The surface this antibody covers is mostly a helical stretch near the target's N-terminus, where hydrophobic and polar side chains mix, along with nearby loops and part of a strand. The target is a DUF4177 domain-containing protein from Actinomycetes. Every structure and outcome here is a model's prediction, so real binding may differ.

Our target sequence: MGFMNDAKANVAADAARKAREKGQRVLVYKFIEANQSSKSTAPMQGMAEQIEAVEAHGWRLDQMAAAEGKTFTGERVALVCIFRAV

Our starting Fv: VH: QVQLVQSGAEVKKPGASVKVSCKASGYTFTSRNMHWVRQAPGQGLEWIGYIAPHIDRAYYNQKFKNRVTMTRDTSTSTAYMELSRLRSEDTAVYYCAREDFSVDLYLLEFDIWGQGTTLTVSS VL: DIQMTQSPSSLSASVGDRVTITCKASQSLLDDGNDNLNWYQQKPGKAPKLLIYAASKLASGVPSRFSGSGSGTDFTLTISPVQAEDFATYYCQQLLKPPSTFGAGTKLELK

Predicted structure:
Amino acid sequence: MGFMNDAKANVAADAARKAREKGQRVLVYKFIEANQSSKSTAPMQGMAEQIEAVEAHGWRLDQMAAAEGKTFTGERVALVCIFRAV
Amino acid sequence: QVQLVQSGAEVKKPGASVKVSCKASGYTFTSRNMHWVRQAPGQGLEWIGYIAPHIDRAYYNQKFKNRVTMTRDTSTSTAYMELSRLRSEDTAVYYCAREDFSVDLYLLEFDIWGQGTTLTVSS
Amino acid sequence: DIQMTQSPSSLSASVGDRVTITCKASQSLLDDGNDNLNWYQQKPGKAPKLLIYAASKLASGVPSRFSGSGSGTDFTLTISPVQAEDFATYYCQQLLKPPSTFGAGTKLELK
């Protein structure tokens, strides 16, 4: 795993922890896919690690939808996820 | 202000161990990875590894595997690096460095460094 | 491991000069549209200080006389005009994947 994917998981975990500390019962988080040039079916690099990082802090993924996300370098697939407190 | 303050200089004999501390202040300690980098006298910079403090997980340069251990204490906002079975070539200044990550800018760099801890290993 | 080759190893200049330092990576540092290449300045007895991140972006508080360019495997740090406080050693770094690696350094000396 590269440094960037690990850093994204850390940021997601921090957001999850802070939301639980505030007593939130729902966390809505947007994950942006890394740029991939292949059209073939493949694992989404780093996405599982980010979702697991959130769930490790008292959350469970409830619903997910795909959306178009934007970065400084272009458009990406985004996953908009609703986590419910456990 | 964000600061990383390291423990003082160490003199050790070959075969001993050293544990260097890095106390963070001015930011949420668990929100950023902490890296360790060393520099032998007159030489360049060498990356040792990092710790992810929110989950107490470390990743080590294989060059140092089995001799280095990185830990942290979240109650004191302090990271530690322990290097064992010291050799004369471990003589160096050891730095901690905070990893900075910006989602908006898609960047990763070491934005804040500790002042360095000098380790001398001599018989 | 990604090898970082930095040149020259040392360089003499006068205040007011334009200097360039190069850094070559053994494989592309481009990921998700960004180059994972940083530049640091280090003065004797001091910790490194970040100058440039993502190949070309200026760190907070760094004067605009520092600039970075390049992409993929070939990168350049430019200092123009050189000031008295710029005499130091400069390092490039890849932070794309473990182990992170640095160039051997370029010492900028007063002519």

Binder positions carry H: for the heavy chain or L: for the light, numbered sequentially along each chain. Target residues have no prefix. Each design is built on the running best and compared with it, beginning with this Fv.

## Design 1: L:95

We begin with L to R at position L:95, and predicted affinity falls sharply. The leucine, in CDR-L3, rests against target F3. With arginine, the complex cannot be modelled reliably, plausibly because a charge suits this hydrophobic spot poorly.

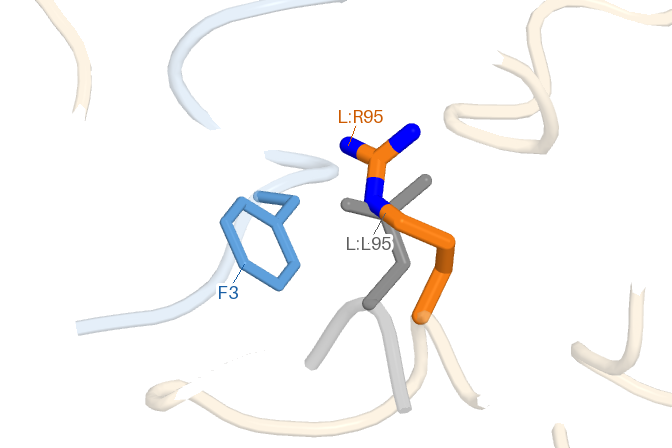
L to R at L:95 beside target F3, with the old side chain gray, the new one orange and the target blue. Throughout, dashed lines are the polar contacts of just the one model drawn; the text follows the consensus of the predictions, so the two can differ.

## Design 2: H:54 and L:95

Pairing H to Q at position H:54 with L to F at position L:95 leaves computed binding about level. Glutamine keeps contact with A13 but gives up histidine's hydrogen bond and packing with N10. Phenylalanine still meets F3. We keep the starting design.

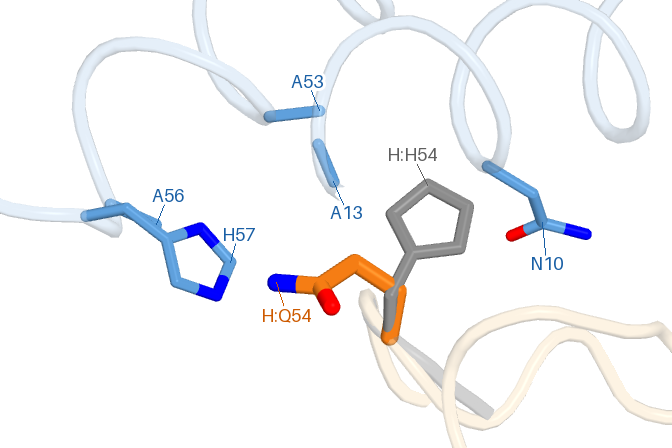
H to Q at H:54 near target N10 and A13, with the old binder overlaid on the new pose.

## Design 3: H:108

L to F at position H:108 is expected to hurt. This CDR-H3 leucine nestles against F3 and M4. The larger ring may not fit, although the new complex is too uncertain to tell.

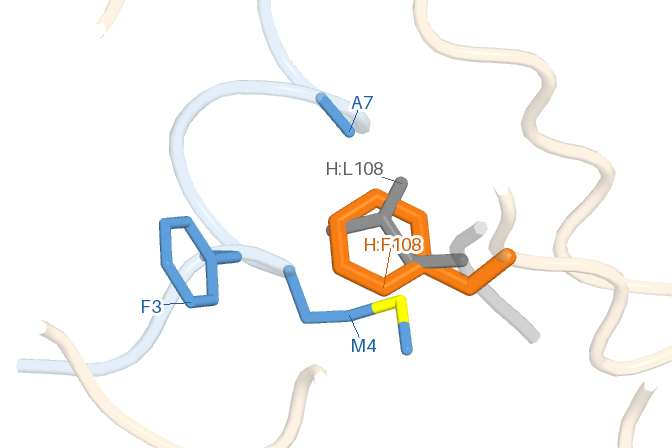
L to F at H:108, with target F3, M4 and A7.

## Design 4: H:54

With H to R at position H:54, predicted affinity rises sharply. Arginine, in CDR-H2, preserves the N10 hydrogen bond and the packing against N10 and A13, and also reaches A9. Its long chain probably covers more of the helix while still donating a hydrogen bond. Although H:L105 loses touch with F72, this becomes the running best.

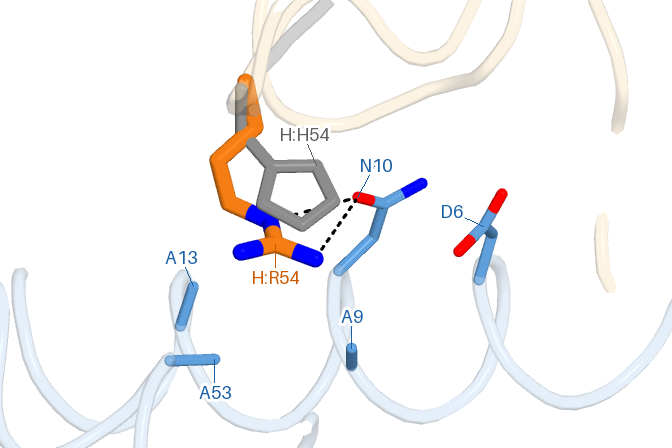
H to R at H:54 near target A9, N10 and A13, with the old binder overlaid on the new pose.

## Design 5: L:96

L to V at position L:96 makes little predicted difference. Leucine only grazes F3, and valine only grazes G2 and F3, so little seems at stake here. We keep leucine.

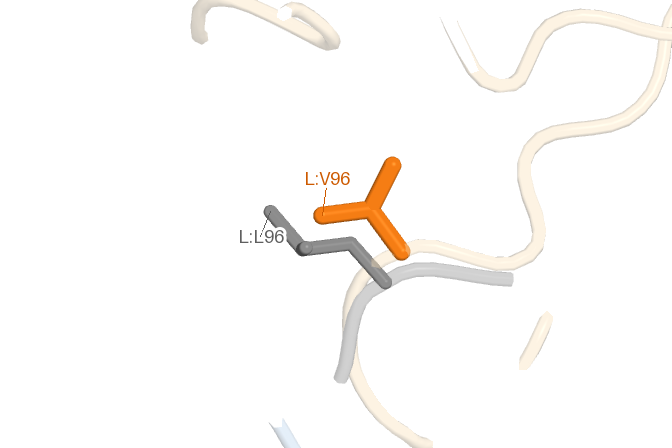
L to V at L:96, with no target residue near enough to draw.

## Design 6: H:28, H:33 and H:55

Next come T to Q at position H:28, N to I at position H:33 and I to H at position H:55. Computed binding goes down. Glutamine settles against R17, while histidine finds no stable partner. H:I33 meets D6, but its side chain cannot replace asparagine's hydrogen bond to N10, and H:R54 loses its bond there too. Those losses may outweigh a new backbone bond from H:S31 to N10, though no replacement is tested alone.

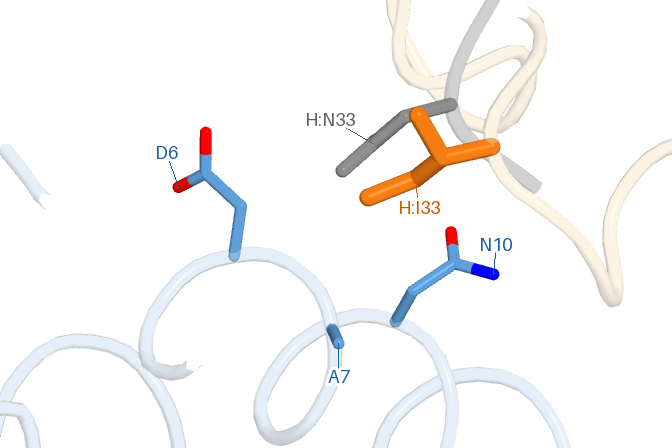
N to I at H:33, with target D6, A7 and N10.

## Design 7: L:95 and L:98

After L to F at position L:95 and P to N at position L:98, predicted affinity holds steady. Both positions still lie against F3. H:Y59 gains a hydrogen bond to D6 without evident benefit, and the running best stands.

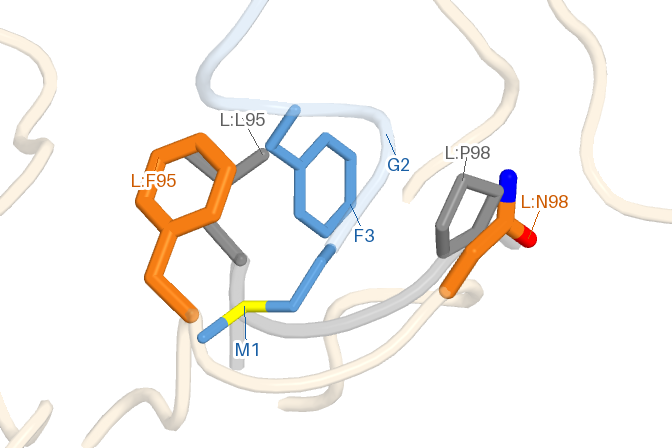
P to N at L:98 and L to F at L:95, with target M1, G2 and F3.

## Design 8: H:50, H:106 and L:95

Combining Y to R at position H:50, Y to L at position H:106 and L to Y at position L:95 is predicted to weaken binding. H:Y50 lies against F3 and D6 and hydrogen-bonds to D6, whereas arginine offers only a salt bridge to D6. H:106 gives up its packing against M4, K8 and R76, and L:Y95 merely brushes F3 and M4. The combined loss of packing is a likely cause.

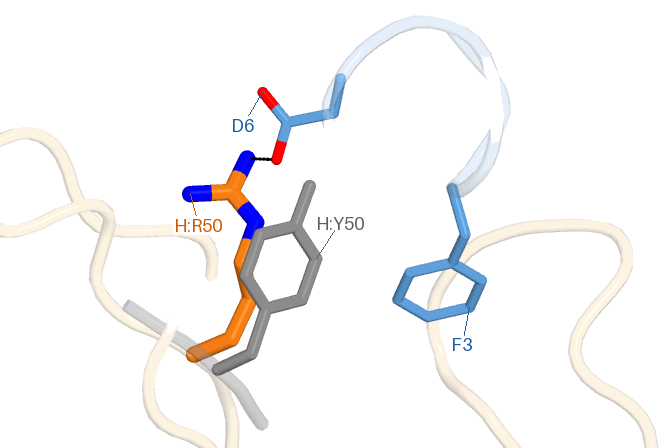
Y to R at H:50, with target F3 and D6.

## Design 9: H:32 and H:107

Now take R to H at position H:32 with L to T at position H:107: computed binding goes up. Neither position makes much contact before or after, so the effect may be indirect. Elsewhere, H:S31 gains a hydrogen bond to D14, L:D31 forms a salt bridge with R76 and L:P98 meets G2, while L:D32 loses its bond to T73. We carry both replacements forward.

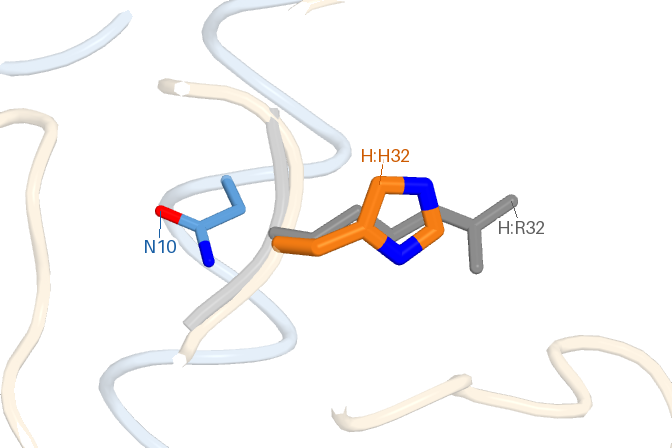
R to H at H:32, with target N10.

## Design 10: L:31

D to Y at position L:31 leaves predicted affinity essentially unchanged. This CDR-L1 residue trades its R76 salt bridge for packing against M4 and a hydrogen bond to K8, and L:D32 regains its bond to T73. The exchange looks even, and the running best stays.

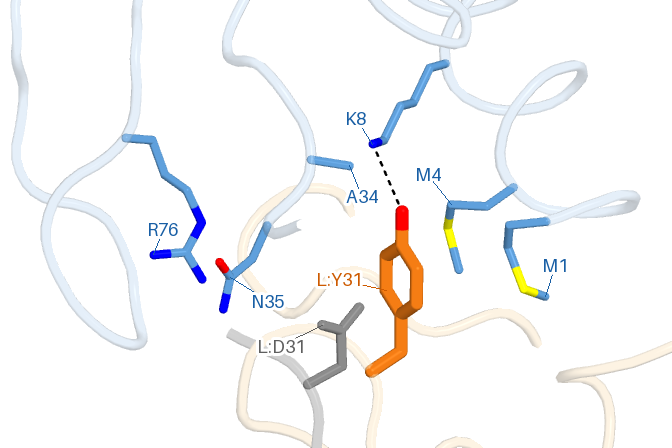
D to Y at L:31, with target M4, K8 and R76.

## Design 11: H:31 and L:97

Together, S to H at position H:31 and K to Y at position L:97 are expected to hurt. Histidine keeps serine's hydrogen bond to D14, adds another to target H57 and lies against A13, D14 and R17. L:97 still only skims F3. These local contacts do not explain the decline, though L:D31 losing its R76 salt bridge may contribute.

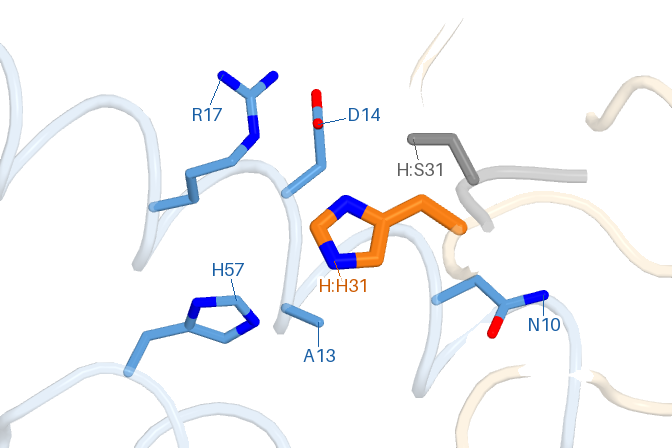
S to H at H:31, with target A13, D14, R17 and H57.

## Design 12: H:52, H:106 and L:31

With A to V at position H:52, Y to L at position H:106 and D to Y at position L:31, predicted affinity rises. Valine sits against D6, as alanine does. Leucine loosens the contact with K8, while L:Y31 hydrogen-bonds to K8 and covers M4. Since that tyrosine alone is neutral, it may benefit from the smaller residue at H:106, or valine may fit more snugly. We cannot separate these effects, and all three enter the running best.

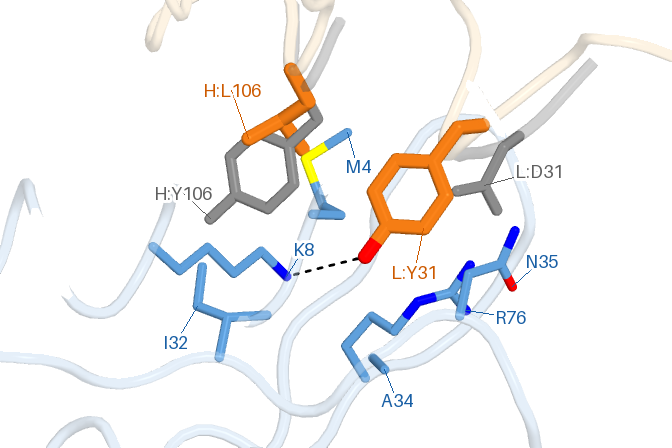
D to Y at L:31 and Y to L at H:106, with target M4, K8 and R76.

## Design 13: H:101 and H:106

F to V at position H:101 with L to F at position H:106 scarcely moves computed binding. Valine surrenders broad packing across M4, A7, K8 and V11, but the new ring at H:106 picks up M4 and K8, perhaps compensating. We adopt neither.

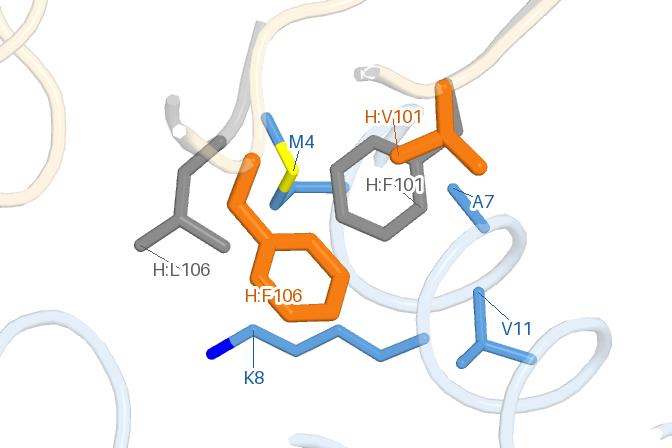
F to V at H:101 and L to F at H:106, with target M4, A7, K8 and V11.

## Design 14: H:32 and L:36

H to Y at position H:32 plus N to I at position L:36 is expected to be neutral. Both stay on the fringe of the interface, near N10 and M4 respectively, which may explain the tolerance. The running best is unchanged.

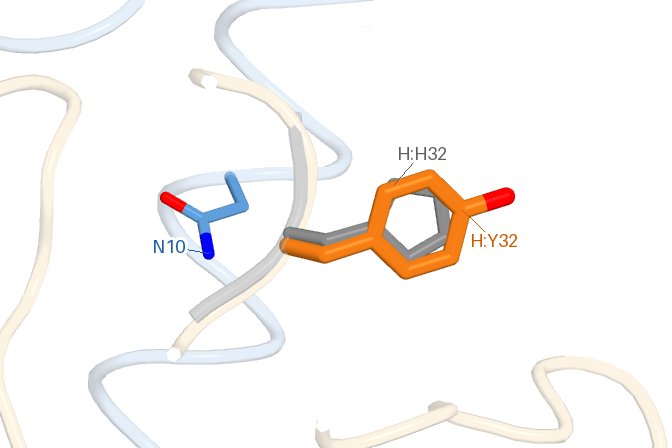
H to Y at H:32, with target N10.

## Design 15: L:100

S to R at position L:100 is predicted to weaken binding. Serine tucks against F3, whereas arginine makes no lasting contact. H:Y50 also loses its packing against D6, and L:Y31 its bond to K8, suggesting that a bulky, charged residue here disturbs the wider interface.

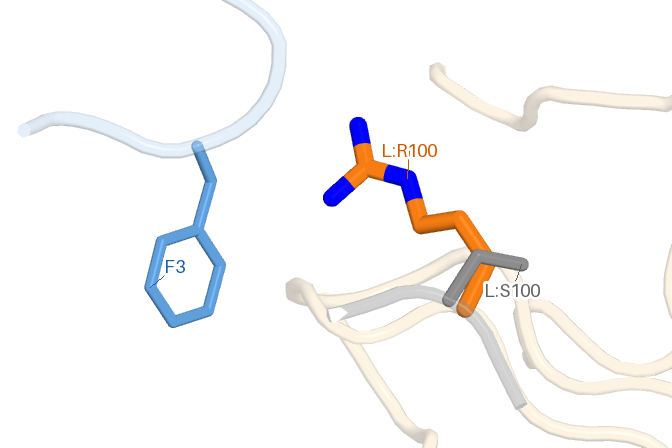
S to R at L:100, with target F3.

## Design 16: L:32

For D to I at position L:32, predicted affinity stays about the same. Aspartate's hydrogen bond to T73 and salt bridge with R76 give way to packing against A34 and R76, while L:L30 meets T73. Nonpolar contact apparently substitutes here, but we retain aspartate.

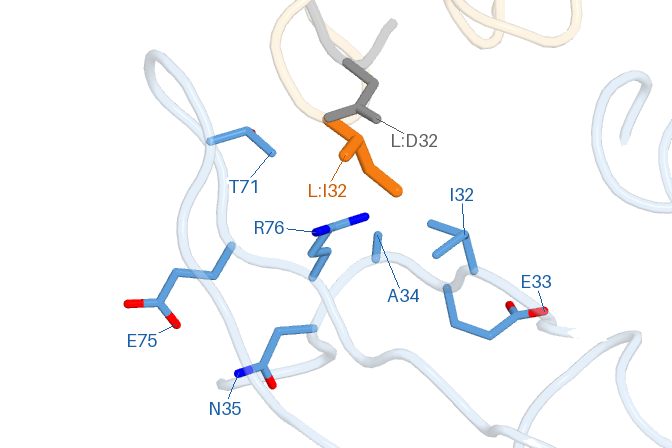
D to I at L:32, with target A34, T71 and R76.

## Design 17: H:59

Y to K at position H:59 leaves computed binding much as it is. Tyrosine's contact with M1 is exchanged for a salt bridge to D6, seemingly of similar worth. We keep tyrosine.

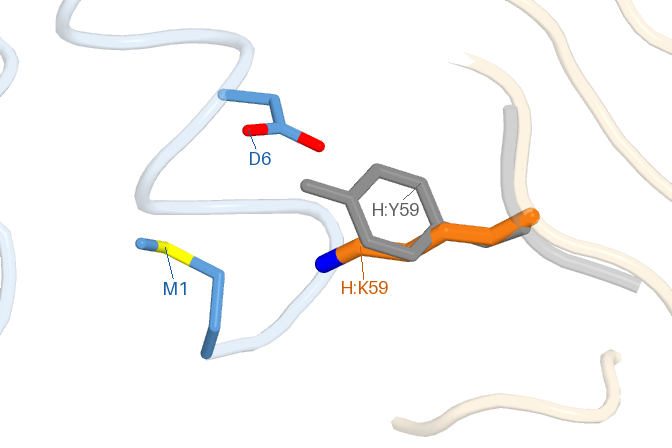
Y to K at H:59, with target M1 and D6.

## What the predictions favor

Design 12 is the overall best, with predicted affinity far above the start. Its replacements give us H:H32, H:V52, H:R54, H:L106, H:T107 and L:Y31.

Its sequence: VH: QVQLVQSGAEVKKPGASVKVSCKASGYTFTSHNMHWVRQAPGQGLEWIGYIVPRIDRAYYNQKFKNRVTMTRDTSTSTAYMELSRLRSEDTAVYYCAREDFSVDLLTLEFDIWGQGTTLTVSS VL: DIQMTQSPSSLSASVGDRVTITCKASQSLLYDGNDNLNWYQQKPGKAPKLLIYAASKLASGVPSRFSGSGSGTDFTLTISPVQAEDFATYYCQQLLKPPSTFGAGTKLELK

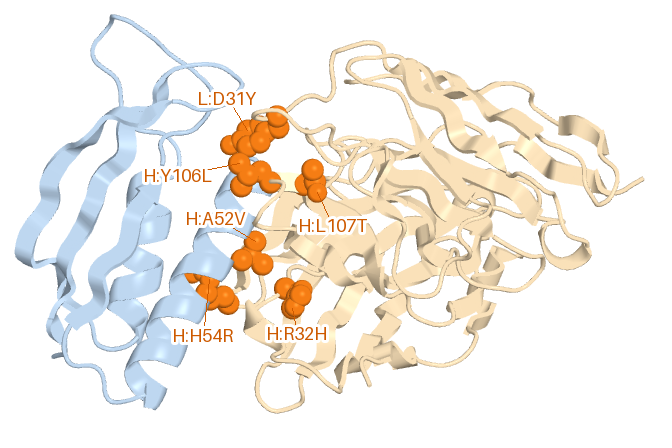
The final complex, with the target pale blue, the binder pale orange and side chains differing from the start as orange spheres.

So what does this target want? The predictions favor a snug, uncharged pocket around F3, lined by H:H35, H:W47, H:Y50, H:L108, L:L95, L:P98 and L:S100. Phenylalanine appears tolerable at L:95, but the results argue against it at H:108, and against arginine at L:95 or L:100.

Along the helix, they favor hydrogen-bonding side chains: H:Y50 for D6, H:N33 and H:R54 for N10, and H:S31 for D14. Arginine at H:54 is the clearest individual gain. Around M4 and K8, they favor aromatic cover, supplied here by H:F101 and L:Y31, while the edge near R76 accepts either an acidic or a hydrophobic residue at L:32. Above all, the predictions favor keeping F3 enclosed without crowding it, and avoiding combinations that strip N10 of its side-chain partners.